# Designing a minibinder against a bacterial DUF4242 domain-containing protein

How can a helical binder grip a surface that mixes oily rings with exposed polar groups? Nonpolar side chains gain from being covered, whereas backbone carbonyls, amides and charges need new partners once water is displaced. The site considered here, on a bacterial DUF4242 domain-containing protein, poses both demands to a 78-residue minibinder.

Target sequence: MAHYLIVHNVESYPSSQDEWIDTMRRLRLRACGEVTWLHSFFEPGTGKLYCQWQAPDLDSVIACLTEETLALAPIASTSEVVLVDAAWLDEVE

Starting binder: SRAERIGERLERLLREKLLTPEAKSIADDFMAAAFSPSLFLDALEKHGFDFGGDARDPEILKALMDAAYRAARDYKQQ

Here is the predicted structure of the unmutated complex.
């Protein structure tokens, strides 16, 4: 199990706020088993969407991304990352 | 409905501000607000929009958020 950061370029915006939320709900439903969608950060100024996943490998994350999702927001980069959580600082003290 | 008229008023006012040098900041803030009512209320205050107690009415708040999203989306896709 590792953490993956998938960065998307948001090239198209859904027709409504409700449709955007529904697209995210559909993504959450596809994330199953050992693949977990943890967080996303949206940077409206650049159109970048940063999605954090936990999964056994990158291919399993990519398999959760629908053709619809990738059409709206193509992948800009993928990385295997280490989560550094500010709360763990309390554990080392 | 009253909620629709209030939403249309915000959309009109917002589209006017989107013709100014501040447009990108405004559009970015309201696009981000699509995900959070609290961010939306902050954006209204930051950019000088006042709907008083109407912004606490859920139906009116929804209409305001929908209107702002449409204006911001159109700006971002030009």
């Amino acid at each position: 199990m590792a953490h993956y950061l998938i960065v998307h370029n948001v090239e198209s915006y859904p027709s409504s706020q409700d449709e955007w939320i529904d697209t995210m709900r559909r993504l959450r439903l596809r994330a199953c088993g050992e693949v977990t969608w943890l967080h996303s950060f949206f940077e409206p100024g650049t159109g970048k969407l940063y999605c954090q996943w936990q999964a056994p490998d990158l291919d399993s994350v990519i398999a959760c991304l629908t053709e619809e999702t990738l059409a709206l927001a193509p992948i800009a980069s993928t990385s295997e990352v280490v989560l550094v959580d500010a709360a763990w600082l309390d554990e080392v003290e | 409905s009253r909620a629709e008229r209030i939403g249309e008023r915000l959309e009109r006012l917002l589209r006017e501000k989107l013709l100014t040098p501040e447009a990108k900041s405004i559009a970015d803030d309201f696009m981000a607000a699509a995900f959070s009512p609290s961010l939306f209320l902050d954006a209204l205050e930051k950019h000088g929009f006042d709907f008083g107690g109407d912004a606490r009415d859920p139906e009116i708040l929804k209409a305001l958020m929908d209107a702002a999203y449409r204006a911001a989306r159109d700006y971002k896709q030009q």

All structures and binding effects are computed by a model rather than measured.

On the target, loops supply Ser12 through Ser16, Pro44 and Gly45; a helix supplies Gln17, Asp18 and Trp20; and strands supply Phe42 and Leu49. The binder approaches with helices 2 and 4. From helix 2, Met31 and Phe35 meet the target's aromatic rings, and Lys24 hydrogen-bonds to the backbone of target Gly45. From helix 4, Lys62 forms a salt bridge with target Asp18, while Tyr69, Arg73, Lys76 and Gln77 line the loops.

Every replacement is in the binder. Each candidate is compared with the parent sequence, meaning the best design so far.

## 1. D28E, F35M, R73I and K76R

This combination is computed to be unfavorable. In the parent sequence, Asp28 rests against target Pro44, Phe35 meets Trp20, Met24 and Phe42, and Arg73 and Lys76 hydrogen-bond to loop backbone. The candidate has no reliable placement on the target. Exchanging a flat ring for flexible methionine may contribute, but the replacements cannot be judged separately.

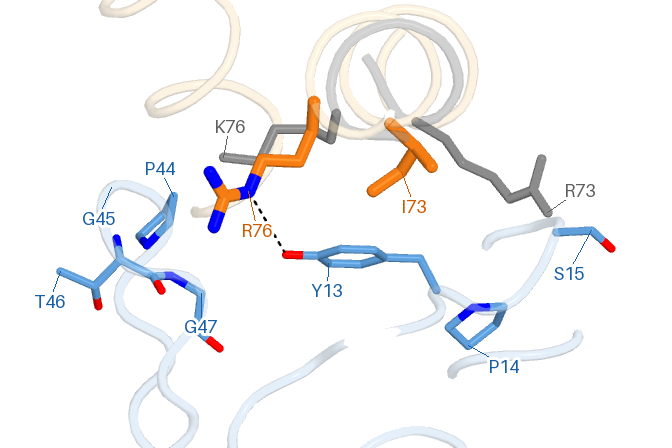
K76R and R73I near target Tyr13, Pro14, Ser15 and Pro44, with old side chains gray, new ones orange and target residues blue. Each close-up shows one of several predicted models, with close polar atoms joined by dashes; the discussion ignores those that don't recur across predictions.

## 2. G7A, L19R, E45R and A68G

Predicted binding is essentially unchanged, and the parent sequence stays. These positions, in helices 1, 3 and 4, make no lasting contact with the target before or after. That may be why even a charge reversal is tolerated.

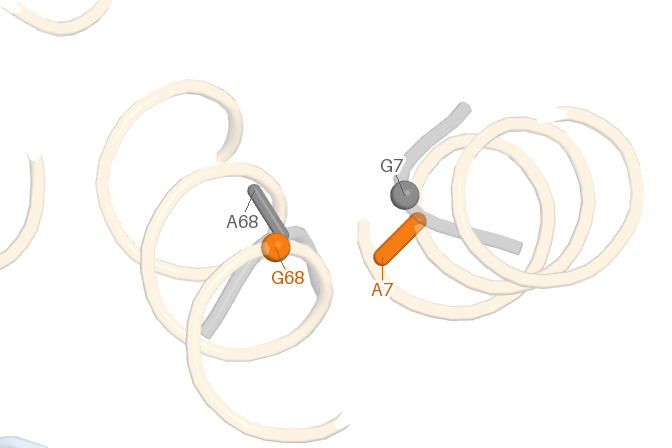
G7A and A68G, with no target residue near enough to draw.

## 3. D28S, A34L, M65D and R73E

The candidate is less likely to bind, by the model, and its position is uncertain. Binder Ala34 had hydrogen-bonded through its backbone to target Gln17, which Met65 grazed. Leucine adds bulk there, while Glu73 puts negative charge where arginine donated hydrogen bonds to the backbone of target Tyr13 and Pro14. Either could matter, as could the other replacements.

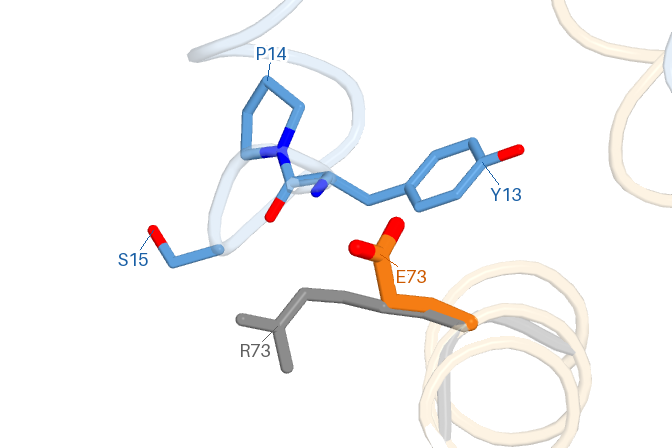
R73E laid onto the parent's pose, beside target Tyr13, Pro14 and Ser15.

## 4. D28F and A34Q

Together these are expected to hurt, and no trustworthy complex emerges. Both enlarge side chains on helix 2, one beside target Pro44 and the other beside Gln17. Perhaps the helix lies too close to the target to accommodate them, although either alone could be responsible.

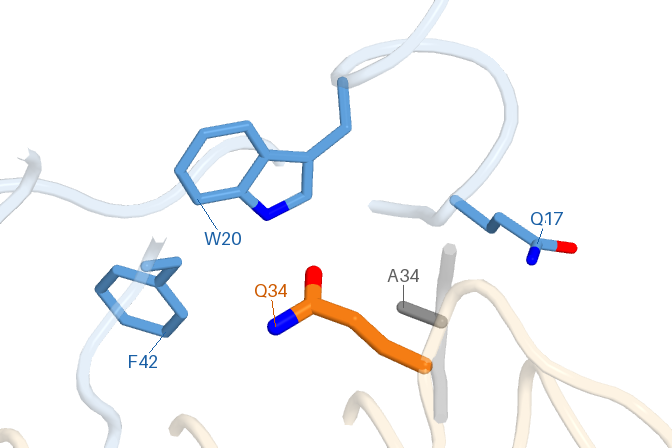
A34Q near target Gln17, Trp20 and Phe42.

## 5. F35N and Y69K

The pair is predicted to diminish binding, leaving no dependable pose. Both original rings touch target Trp20, and Tyr69 also meets Ser16 and Gln17 and hydrogen-bonds to the backbone of Pro14. A small amide and a charged chain are probably poor substitutes for broad aromatic surfaces.

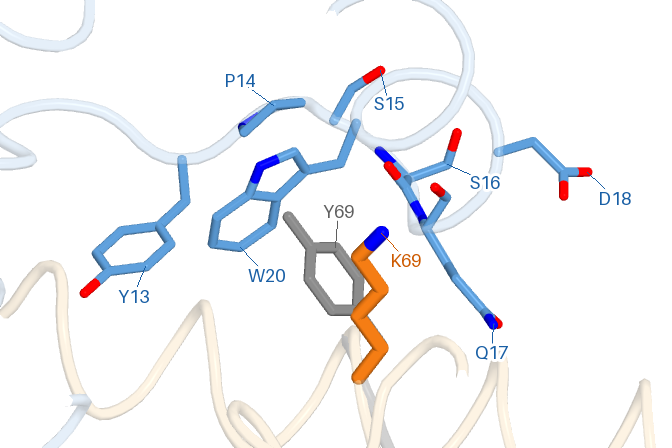
Y69K laid onto the parent's pose, near target Pro14, Ser16, Gln17 and Trp20.

## 6. Q77N

Shortening this side chain is predicted to boost binding, and the candidate becomes the parent sequence. Near the end of helix 4, Asn77 keeps glutamine's contact with target Tyr13 and its hydrogen bond to that residue's backbone, and it also touches Ser12. Binder Arg73 lets go of Tyr13 and trades its hydrogen bonds for one to the backbone of Ser15. The shorter amide may fit this loop better, with less flexibility to give up.

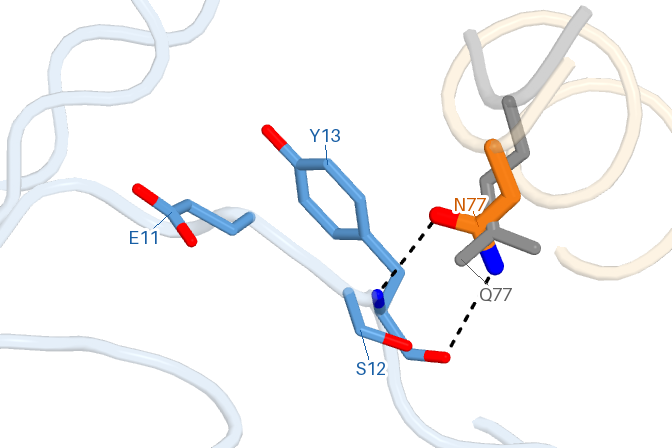
Q77N beside target Glu11, Ser12 and Tyr13.

## 7. Y69W

By the model, this replacement makes binding less likely. Tyr69 lies against target Pro14, Ser16, Gln17 and Trp20, but the tryptophan candidate cannot be placed with confidence. The larger indole ring may not fit with the binder's other residues as they stand.

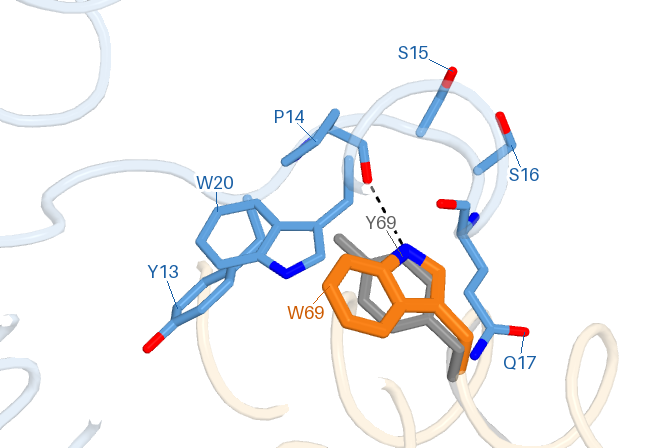
Y69W near target Pro14, Ser16, Gln17 and Trp20.

## 8. L41D, K46R and R70V

These replacements are computed to be favorable, and all are carried forward. Positions 41 and 46, in helix 3, remain away from the target, while Val70 brushes target Ser15, which Arg70 did not steadily touch. Elsewhere, binder Ala34 settles against Gln17, Arg73 regains Tyr13, and Met31 leaves Trp20. These shifts do not clearly explain the gain or identify its source.

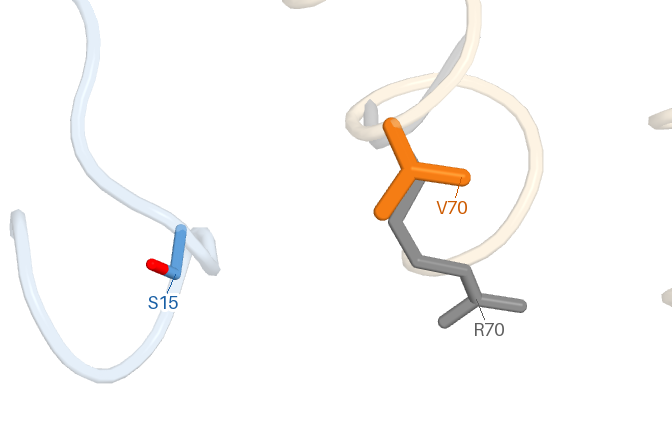
R70V beside target Ser15.

## 9. A33V and Y69W

The model expects this pair to hurt. Trp69 keeps the hydrogen bond to target Pro14 and extends tyrosine's contacts to Tyr13 and Trp20. Val33, like alanine, only skims Gln17. Helix 2, however, loses its grip in places: Met31 leaves target Phe42, Ala32 leaves Pro44, and Ala34 loses its hydrogen bond to Gln17. Gains on one helix may come at the other's expense.

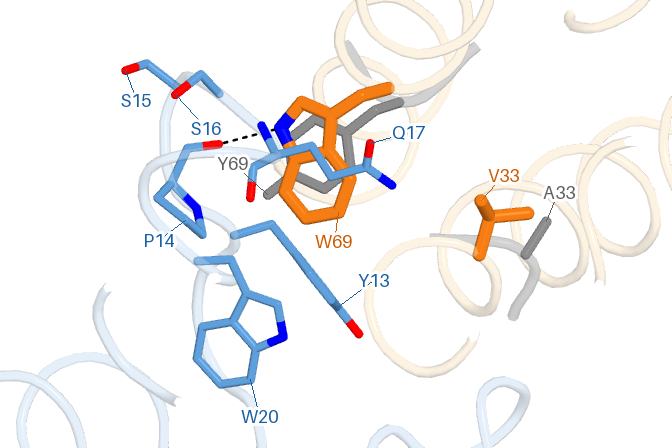
Y69W and A33V near target Tyr13, Pro14, Gln17 and Trp20.

## 10. D28G, Y69W and V70A

This candidate is much less likely to bind, by the model, and has no credible docked arrangement. Glycine removes the side chain that meets target Pro44 and may loosen helix 2, while alanine trims the one near Ser15. Their effects cannot be separated from that of the larger ring at 69.

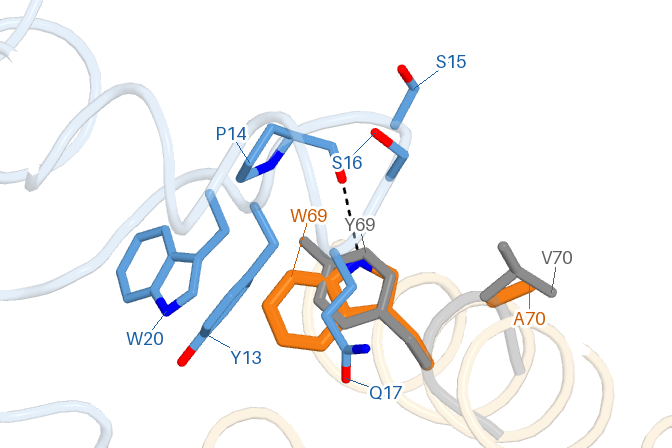
Y69W and V70A near target Pro14, Ser15, Gln17 and Trp20.

## 11. A34G and Y69W

This pairing is expected to help, and both replacements enter the parent sequence. Gly34 gives up alanine's packing against target Gln17 but keeps the backbone hydrogen bond, which needs no side chain. Trp69 preserves tyrosine's interactions and adds target Trp20. Binder Phe35 gains Tyr13, while Arg73 loses its hydrogen bond to Ser15.

Every earlier Trp69 candidate retains Ala34, so removing that methyl group may let the helices settle around the indole. This is an inference, since A34G is not tested alone.

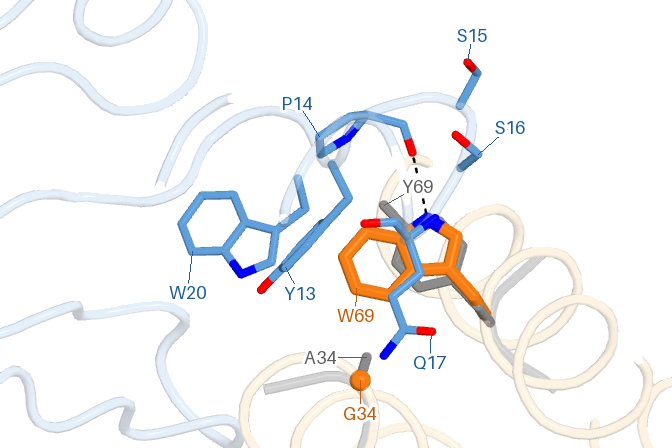
Y69W and A34G near target Tyr13, Pro14, Gln17 and Trp20.

## 12. K76I and N77D

Predicted binding diminishes with these replacements. Ile76 still touches target Tyr13 but cannot make lysine's hydrogen bond to the Pro44 backbone. Asp77 loses asparagine's hydrogen bond and most of its contact with Tyr13, and binder Trp69 no longer packs against Pro14. Aspartate cannot donate a side-chain hydrogen bond to a carbonyl, making it a plausible, though unisolated, cause.

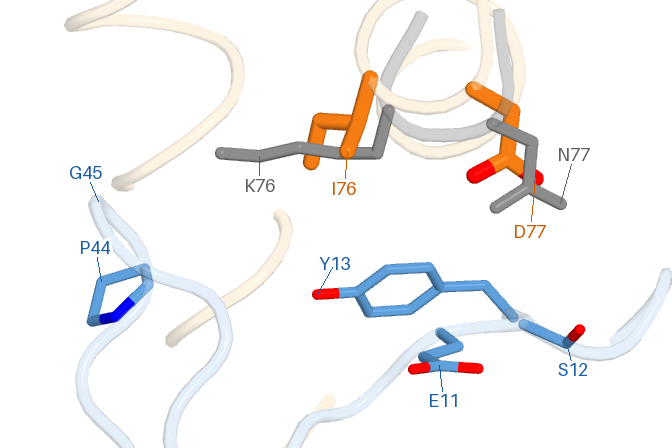
N77D and K76I near target Ser12, Tyr13 and Pro44.

## 13. F35N

On its own, F35N is computed to be strongly unfavorable, and the model cannot settle on a pose. Phe35 sits among target Tyr13, Trp20 and Phe42. Asparagine would likely leave this aromatic pocket underfilled and bury an amide with few partners. Here the loss belongs to a single position.

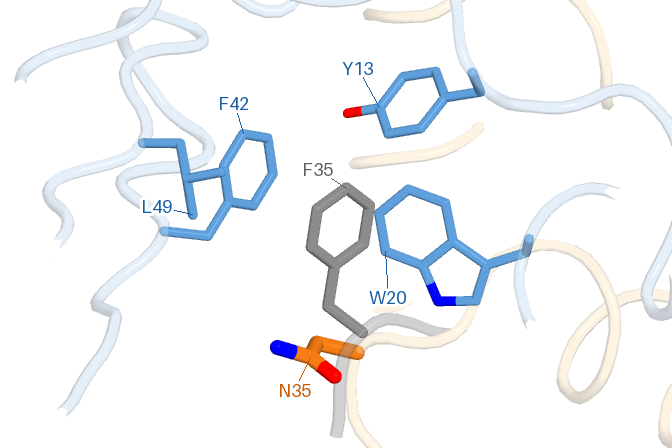
F35N near target Tyr13, Trp20, Phe42 and Leu49.

## 14. W69Y and N77Q

Restoring both starting residues is predicted to diminish binding sharply. Tyr69 meets the same target residues as tryptophan, and Gln77 keeps the interactions with Tyr13 while adding Ser12. Elsewhere, binder Ala32 loses target Pro44 and Phe35 loses Tyr13. Helix 2 may sit less snugly, but these modest changes do not account for so large a drop.

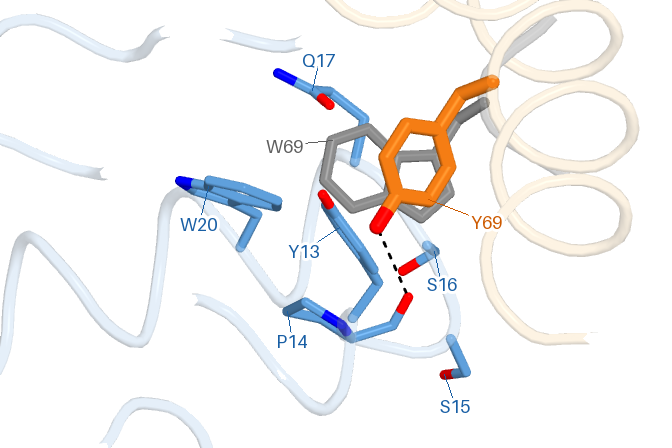
W69Y near target Pro14, Ser16, Gln17 and Trp20.

## 15. K24P, F35I and N77D

This set is expected to hurt greatly, and it yields no reliable complex. Proline lacks the amine with which Lys24 can reach the backbone of target Gly45, and may distort helix 2. Isoleucine is hydrophobic but lacks the flat face that Phe35 offers the target's rings. Asp77 again removes the amide beside Tyr13. Any of these could contribute.

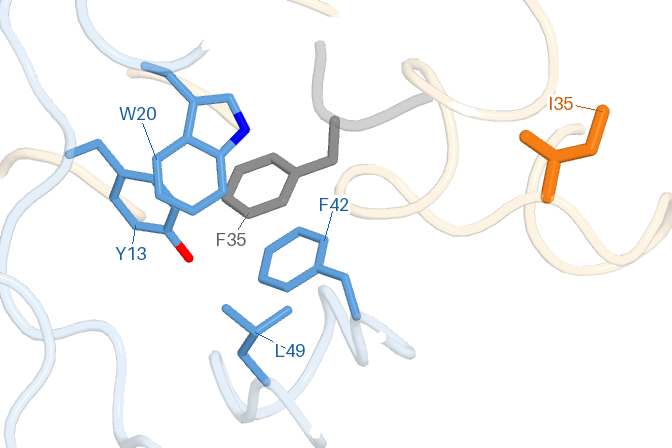
F35I laid onto the parent's pose, among target Tyr13, Trp20, Phe42 and Leu49.

## 16. M65Y and R73K

The computed effect is about neutral, so neither is kept. Tyr65, like methionine, only grazes target Gln17. Lys73 retains Ser15 but gives up arginine's contacts with Tyr13 and Pro14, and binder Trp69 loses its packing against Pro14. Arginine's longer reach appears dispensable in this setting.

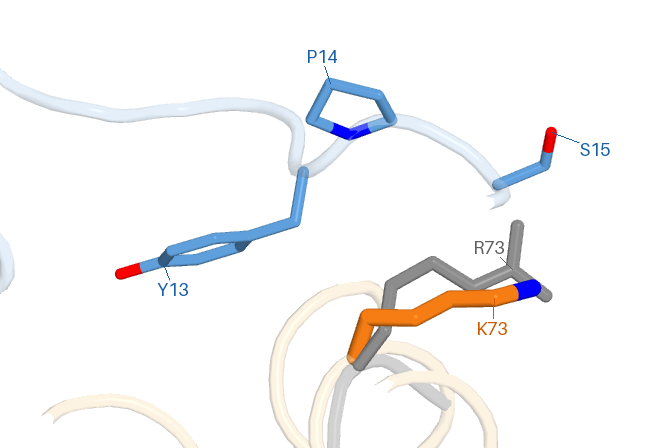
R73K beside target Tyr13, Pro14 and Ser15.

## 17. L19R, I26V, R73Q and K76L

The candidate is more likely to bind, by the model, and becomes the parent sequence. Positions 19 and 26 have no steady target contact either way. Gln73 keeps only target Ser15, and Leu76 stays against Tyr13 without lysine's hydrogen bond to Pro44. Binder Trp69 again loses its packing against Pro14.

The contacts shrink, so they do not explain the gain. Leucine may suit the tyrosine ring, and removing charges may make it cheaper to shed water, but no single replacement can be credited. The result also suggests that losing the Pro44 hydrogen bond is not enough to explain candidate 12.

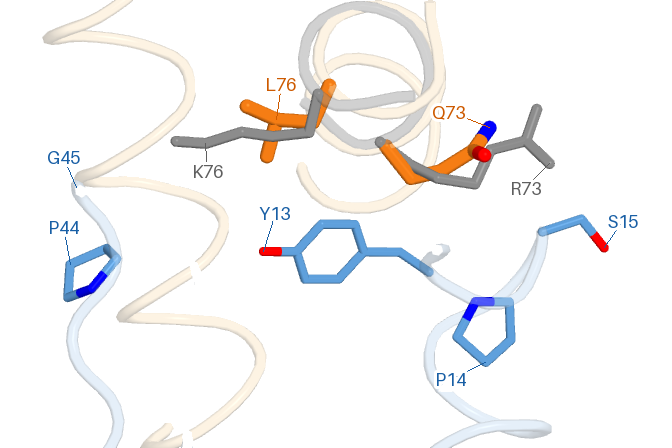
R73Q and K76L near target Tyr13, Pro14, Ser15 and Pro44.

## 18. F35L, Q73R and L76A

These are computed to be highly unfavorable, with no convincing placement. In the parent sequence, Phe35 reaches target Leu49 as well as Tyr13, Trp20 and Phe42, and leucine may fill that space poorly. Ala76 also offers Tyr13 less surface, while Arg73 restores a charge near Ser15.

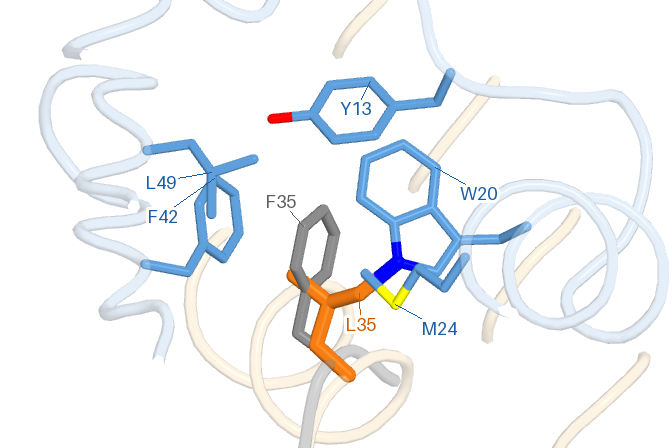
F35L near target Tyr13, Trp20, Met24, Phe42 and Leu49.

## 19. F35L and Q73L

A large fall in binding is predicted, again without a dependable pose. Leu73 puts a nonpolar group where glutamine meets target Ser15. The stronger suspect is F35L, shared with candidate 18, because every candidate lacking Phe35 fares worse. Leucine itself, however, is never tested alone.

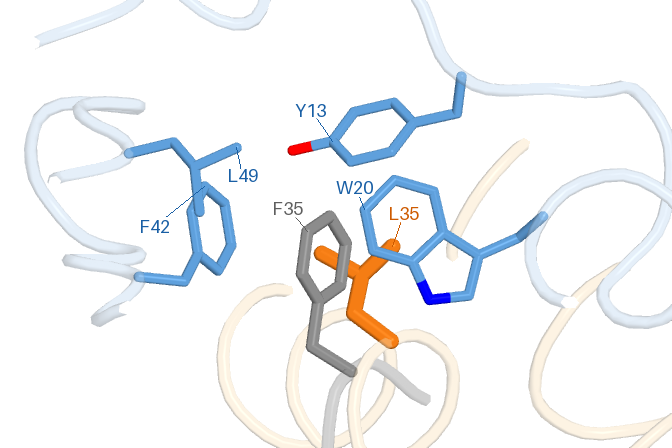
F35L among target Tyr13, Trp20, Phe42 and Leu49.

## What the target asks of a binder

Candidate 17 is the best design overall. It has a confidently modelled interface and is predicted to be far more likely to bind than the start. It carries L19R, I26V, A34G, L41D, K46R, W at position 69 in place of tyrosine, R70V, R73Q, K76L and Q77N.

Final binder: SRAERIGERLERLLREKLRTPEAKSVADDFMAAGFSPSLFDDALERHGFDFGGDARDPEILKALMDAAWVAAQDYLNQ

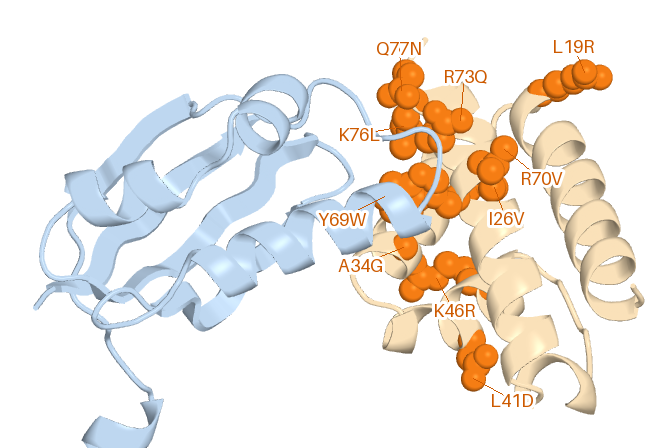
The final complex, with the target pale blue, the binder pale orange and side chains that differ from the start as orange spheres.

The predictions favor an aromatic center. Binder Phe35 fills the pocket formed by target Tyr13, Trp20, Phe42 and Leu49, with Met31 alongside. Trp69 meets Ser16, Gln17 and Trp20 and hydrogen-bonds to the Pro14 backbone, but is favored only in designs with Gly34, whose backbone bonds to Gln17.

Along the target's loop, the predictions favor uncharged side chains: a short amide at 77 for the Tyr13 backbone and, as part of a combination, leucine at 76 against Tyr13 and glutamine at 73 beside Ser15. At the rim, the best design retains binder Lys24 for target Gly45, Asp28 and Ala32 against Pro44, and Lys62 opposite Asp18. Binder Asp66 also lies near Asp18, a possible repulsion that remains untested.

The predictions argue most clearly against replacing Phe35. Bulk at 34, aspartate at 77 and replacements of Asp28 also appear only in poorer candidates, although always alongside other changes.